Editing a minibinder against a bacterial peptidylprolyl isomerase

The target is a peptidylprolyl isomerase from a Pseudobdellovibrionaceae bacterium.

Target sequence: MNQPFKVFHILVKHEYEAQDVIKKIHEGMSFTQAAIKFSTCSSARDGGALGSYKPGRFVETFDEAVTVMPMDTISPPIRTQFGFHIILKK

Starting minibinder: MSEEEILDRLMSHFPGYKRENFKRFLKEKGLLKKMKSMLEKIESGNYDEMQRIKKEFEKWLDEKEKEKSQ

This is the structural model for those sequences.
């Protein structure tokens, strides 16, 4: 049985910014606070919430990341036409 | 702005979702003519409008997934 989960993200313009954010989260900043502080997407106001995961909803690069990630973990920087994302599976 | 440019800009508020699904959602709901107004409300900080669109899109996605599983 697939465990349902939701997808959250932080969007920044440059990869080095994404690496800095990942570092701050590893150092103890919550994902929600990092999203509010650094994300350029309007979802930042909602802690980076994108919605429930289901196959086929998201672009391939998101899908590949979230299907292999453990729950409650963050991805490395994921590039899209909008910049670089840090994805949280929760 | 052209229709496609407006759609691209709308997608920046729903990043990670497939563009073709969002466009089909708008078309089936009769919202293609309203894309500019939707974008203006979202970019003016209308959080309730953004959340409403997101919930409607997720509901539409749920419906399409059920149709595939007939």
């Amino acid at each position: 049985m697939n465990q349902p989960f939701k997808v959250f993200h932080i969007l920044v313009k440059h990869e080095y910014e994404a690496q800095d954010v990942i570092k701050k989260i590893h150092e103890g900043m919550s994902f929600t606070q990092a999203a509010i502080k650094f994300s350029t997407c309007s979802s930042a106001r909602d802690g980076g919430a994108l919605g429930s995961y289901k196959p086929g909803r998201f672009v391939e690069t998101f899908d590949e990341a979230v299907t292999v990630m453990p729950m409650d973990t963050i991805s490395p920087p994921i590039r899209t036409q909008f910049g670089f994302h840090i994805i949280l599976k929760k | 702005m052209s229709e496609e440019e407006i759609l691209d800009r709308l997608m920046s508020h729903f990043p990670g979702y497939k563009r073709e699904n969002f466009k089909r959602f708008l078309k089936e709901k009769g919202l293609l003519k309203k894309m500019k107004s939707m974008l203006e409300k979202i970019e003016s900080g209308n959080y309730d409008e953004m959340q409403r669109i997101k919930k409607e899109f997720e509901k539409w996605l749920d419906e399409k997934e059920k149709e595939k599983s007939q």

The structures and the effects on binding described here are all computed predictions, not measurements.

What happens when binder position 65, in helix 4, goes from E to K?

Result: Predicted binding is stronger, and this candidate becomes the parent sequence. E65 lay against target K54 and formed a salt bridge with target R57, whereas K65 has no steady partner. Elsewhere, binder P15 reaches target L11, binder Y17 gains a hydrogen bond to target R57, and binder K18 trades contact with target V59 for a salt bridge to target E60. Binder D62 loses its bridge to target R57. The benefit may come from this wider rearrangement.

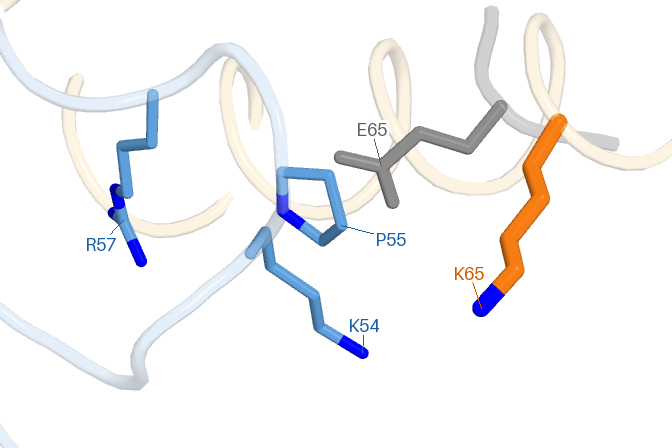
E to K at position 65, with the old side chain in gray, the new one in orange and target K54, P55 and R57 in blue. Throughout, dashed lines are the polar contacts of just the one model drawn; only those that persist from model to model count as bonds in the text.

How does L to S at position 61, also in helix 4, fare?

Result: The predicted effect is strongly negative, so the parent sequence stays. L61 rests against target K54, G56 and R57, and with serine the binder cannot be placed reliably. A small polar group probably fails to cover the hydrocarbon stretches of the target's lysine and arginine.

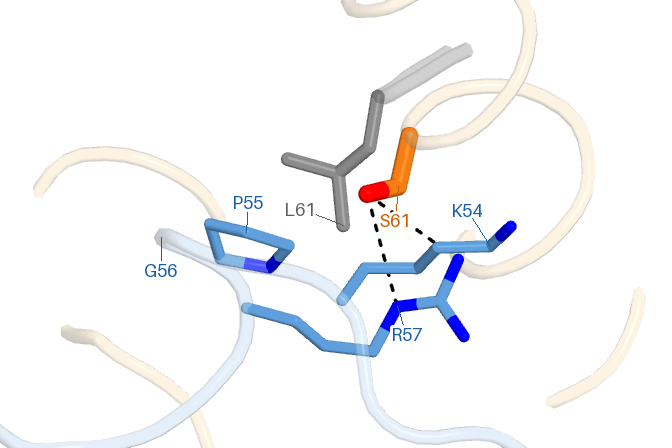
L to S at position 61, beside target K54, G56 and R57.

What does M to N at position 11, in helix 1, do?

Result: Predicted binding is far weaker, and the edit is dropped. M11 only grazes target F82, yet the asparagine candidate has no dependable docking position. So light a contact does not explain a loss this large.

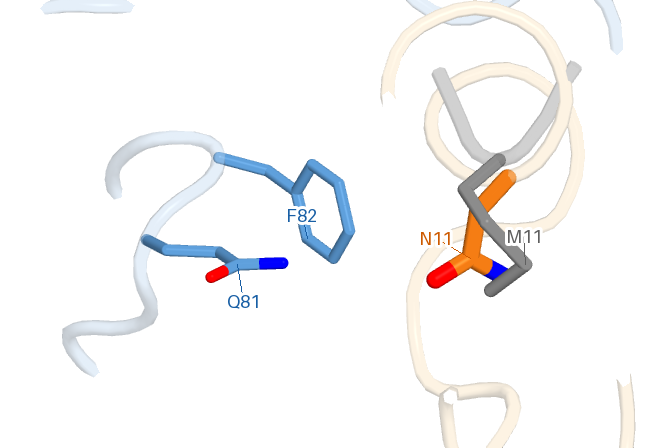
M to N at position 11, near target Q81 and F82.

What about Y to V at position 17, in the loop after helix 1?

Result: This candidate is set aside, with a sharply negative predicted effect. Y17 nestles among target L50, R57 and F58, hydrogen bonding to R57 and to the backbone of L50. With valine, the binding mode becomes uncertain. Its short side chain presumably cannot span the site, and it offers no hydrogen bond donor.

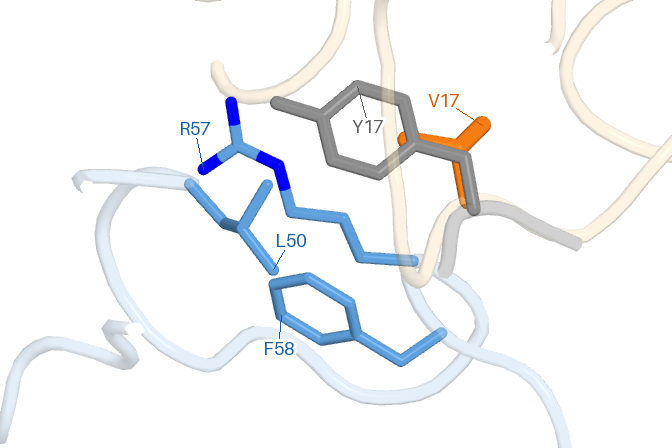
Y to V at position 17, laid onto the parent's pose, with target L50, R57 and F58.

What follows from G to E at position 16, in the same loop?

Result: Predicted binding is much weaker, and glycine stays. G16 makes a backbone-to-backbone hydrogen bond with target V59, while the glutamate candidate finds no convincing fit. Such a close approach may leave no room for a side chain, or may need backbone angles that glycine adopts most easily.

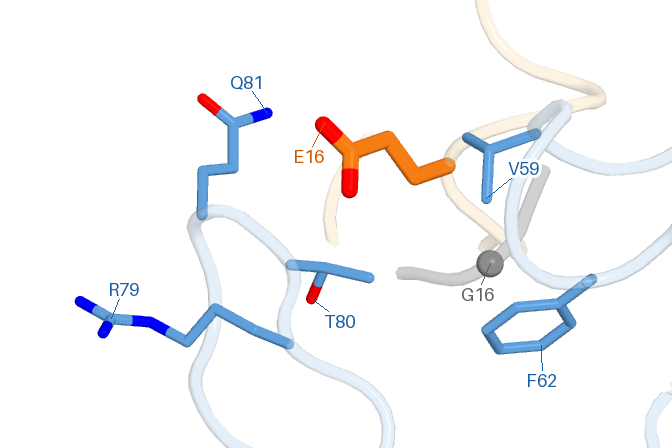
G to E at position 16, laid onto the parent's pose, with target V59, F62, R79, T80 and Q81.

How does the binder respond to K to S at loop position 18?

Result: The predicted effect is positive, and S18 joins K65 in the parent sequence. K18 had a backbone-to-backbone hydrogen bond with target R57 and a salt bridge to target E60. Serine keeps only the backbone bond. This suggests that the bridge is dispensable, and that a compact side chain suits the loop better than a long, flexible one.

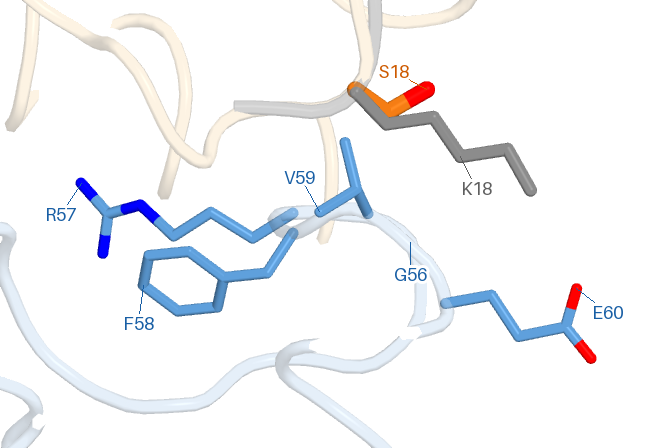
K to S at position 18, alongside target G56 through E60.

Does S to A at position 12, in helix 1, make a difference?

Result: Predicted binding is about the same, and the parent sequence keeps serine. Both residues touch the ring of target F82, so the hydroxyl appears to add little to that contact.

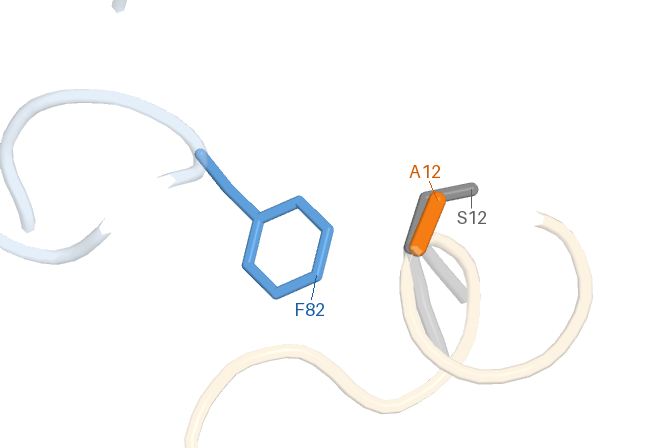
S to A at position 12, next to target F82.

What comes of D to E at position 62, in helix 4?

Result: The edit has a negative predicted effect and is not kept. In the parent sequence, D62 forms a salt bridge with target K54. Glutamate retains the bridge and also leans against that lysine, so the contacts leave the decline unexplained.

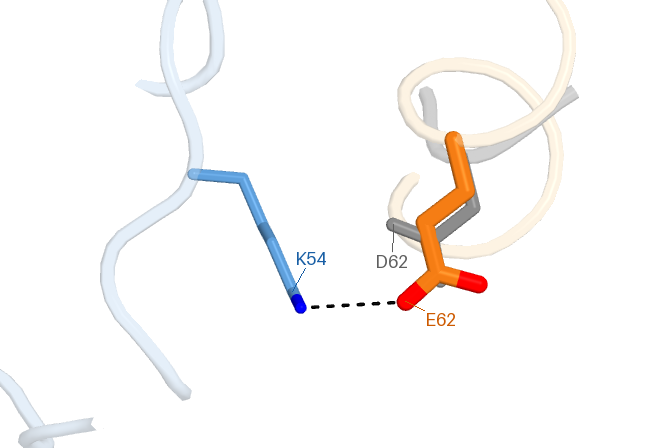
D to E at position 62, with target K54.

And D to K at position 62?

Result: Predicted binding is far weaker, so aspartate remains. The edit replaces the acidic partner of target K54 with another positive charge, and the complex no longer takes a well-defined form. A lost salt bridge and added repulsion are the likely causes.

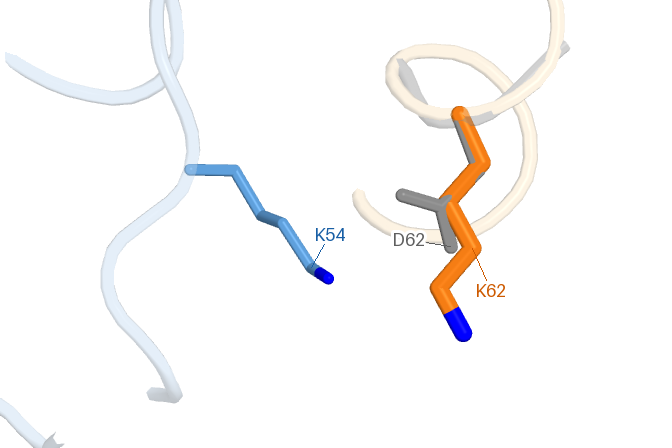
D to K at position 62, with target K54.

What is the effect of Y to E at loop position 17?

Result: The predicted effect is strongly negative, and the candidate is discarded. Tyrosine's ring fits against target L50, R57 and F58, but with glutamate the binder's placement is unreliable. Like valine, glutamate lacks both a ring and a side-chain donor for the backbone of target L50. Putting a charge beside leucine and phenylalanine may cost more still.

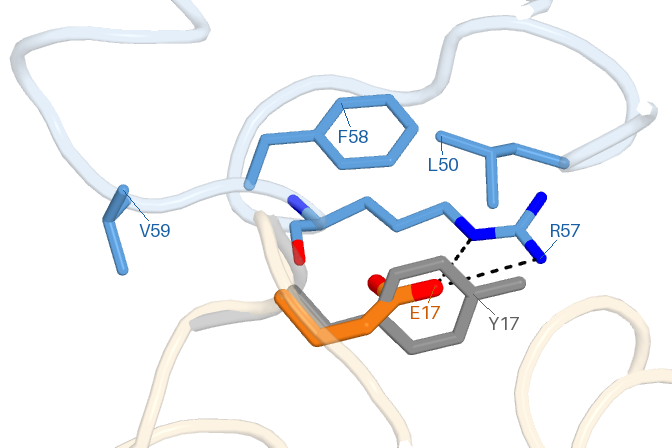
Y to E at position 17, among target L50, R57, F58 and V59.

How does E to Q at position 58, in helix 4, turn out?

Result: Much weaker binding is predicted, and the parent sequence is unchanged. Binder E58 touches target K54 and forms a salt bridge with target R57. Glutamine has nearly the same shape but no charge, and it leaves the binder without a clear docking position. The negative charge therefore seems to be what matters beside these basic residues.

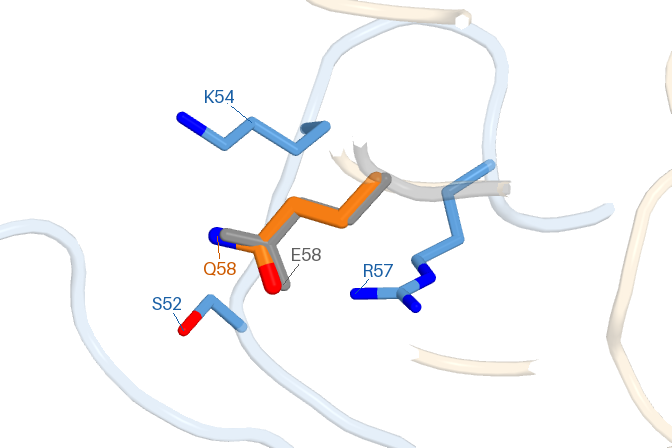
E to Q at position 58, near target S52, K54 and R57.

What if loop position 15 goes from P to M?

Result: The predicted effect is large and negative, so proline is retained. P15 sits in a pocket lined by target H9, L11, C41, F82 and H85, and no trustworthy arrangement emerges with methionine. Proline's compact ring probably both fits the pocket and stiffens the loop, which a long, flexible side chain would do poorly.

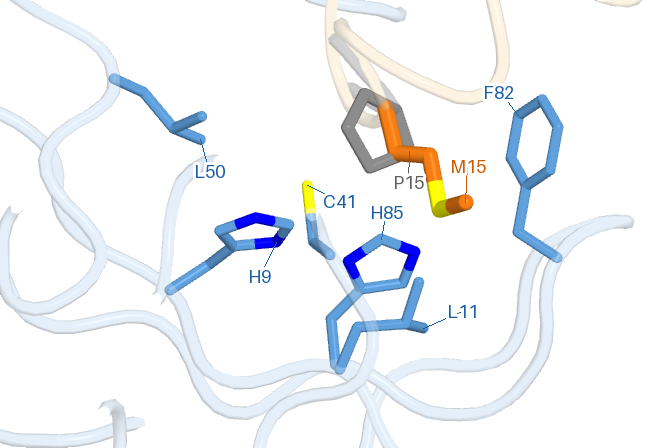
P to M at position 15, with target H9, L11, C41, F82 and H85.

Where does Y to W at loop position 17 lead?

Result: Binding is predicted to be stronger, and W17 enters the parent sequence alongside S18 and K65. Tryptophan keeps the hydrogen bond to the backbone of target L50 and still lies against target R57 and F58. Tyrosine's close packing with L50 and its hydrogen bond to R57 are gone, as is the contact of binder P15 with target L11. The contacts alone do not explain the gain, though a broader ring may cover target R57 and F58 better.

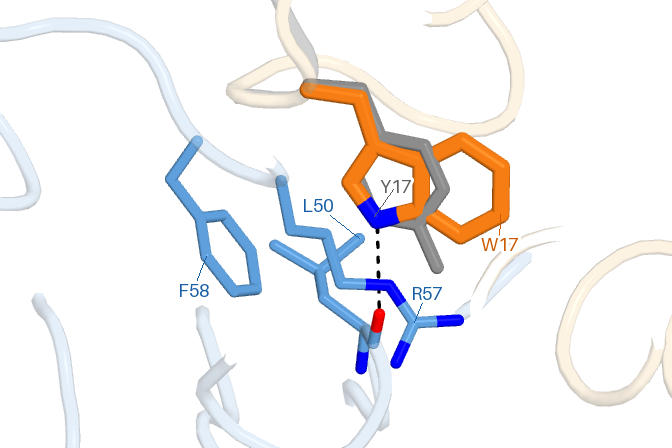
Y to W at position 17, among target L50, R57 and F58.

What does F to Y at position 57, in helix 4, bring?

Result: Predicted binding is weaker, and phenylalanine stays. Either ring rests on target R57, but in the tyrosine candidate binder L61 loses touch with target G56. The added hydroxyl may nudge the helix out of its preferred seating.

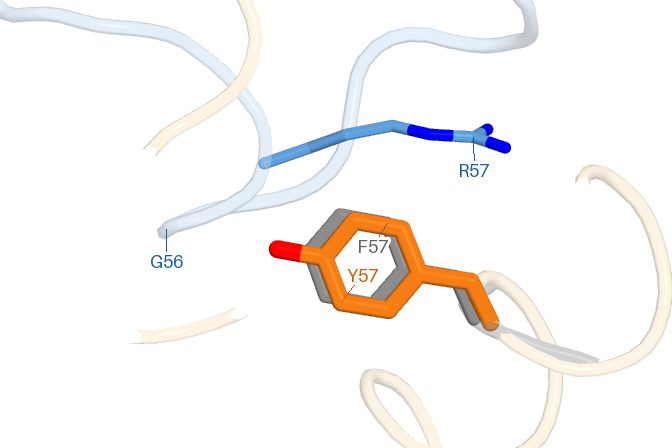
F to Y at position 57, beside target G56 and R57.

How does S to A at position 12 fare now that the parent sequence carries W17?

Result: The predicted effect is again essentially neutral, and the edit is not adopted. Alanine meets target F82 just as serine does, which suggests that either small residue serves at this spot in helix 1.

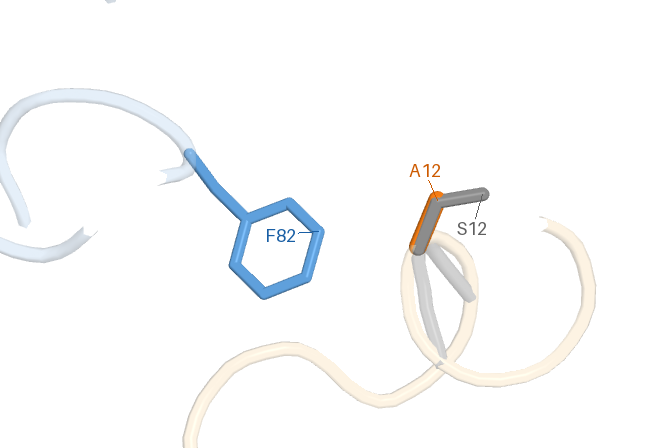
S to A at position 12, with target F82.

What happens with S to E at loop position 18?

Result: Predicted binding is far weaker, so serine is kept. S18 pairs its backbone with that of target R57, while the glutamate candidate has no reliable binding mode. Lysine here could reach target E60, so an acidic side chain may be repelled by that same residue.

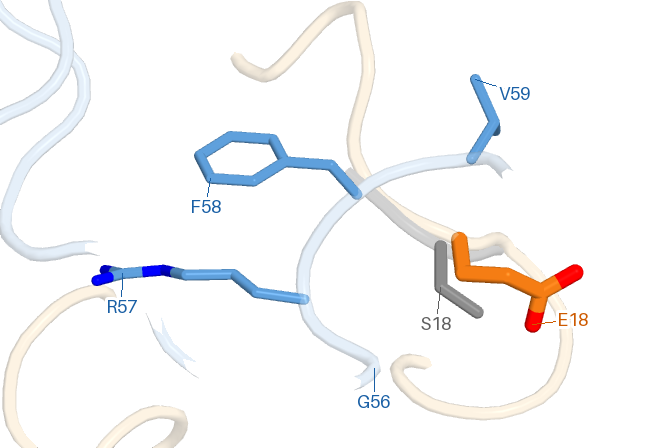
S to E at position 18, alongside target G56 through V59.

The best design overall carries E to K at position 65, K to S at position 18 and Y to W at position 17. Its predicted binding is far stronger than that of the starting minibinder, and its interface is modelled with confidence.

Final sequence: MSEEEILDRLMSHFPGWSRENFKRFLKEKGLLKKMKSMLEKIESGNYDEMQRIKKEFEKWLDEKKKEKSQ

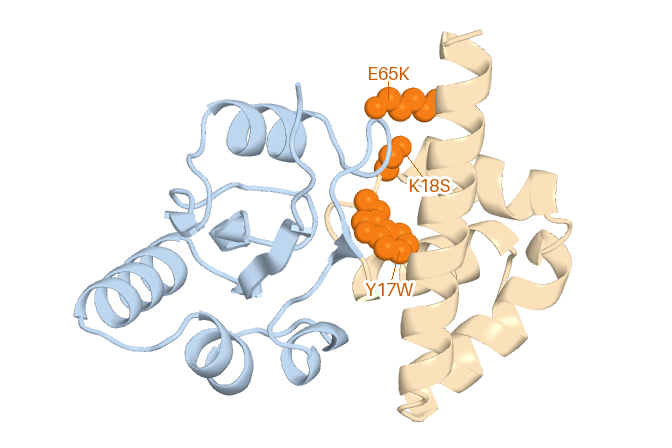
The whole final complex, with the target in pale blue, the binder in pale orange and the side chains that differ from the start as orange spheres.

What does this target want from a binder?

The predictions favor a closely fitted loop at binder positions 15 to 18. Proline at 15 occupies the pocket of target H9, C41, F82 and H85, and glycine at 16 pairs with the backbone of target V59. Position 17 does best with a large aromatic that can donate a hydrogen bond, tryptophan ahead of tyrosine. At 18, small, neutral serine is preferred to either charged residue tried.

They also favor a helix 4 that meets target K54 and R57 with both nonpolar and acidic side chains: phenylalanine at binder position 57, leucine at 61, glutamate at 58 and aspartate at 62. The preference for acid does not extend to position 65, where lysine does better despite having no steady contact. In helix 1, position 12 accepts serine or alanine, and methionine is preferred to asparagine at 11.

The edits to avoid, according to the predictions, are methionine at 15, valine at 17, glutamate anywhere from 16 to 18, serine at 61, and losing the negative charge at 58 or reversing it at 62. Even conservative swaps, F to Y at 57 and D to E at 62, weaken predicted binding.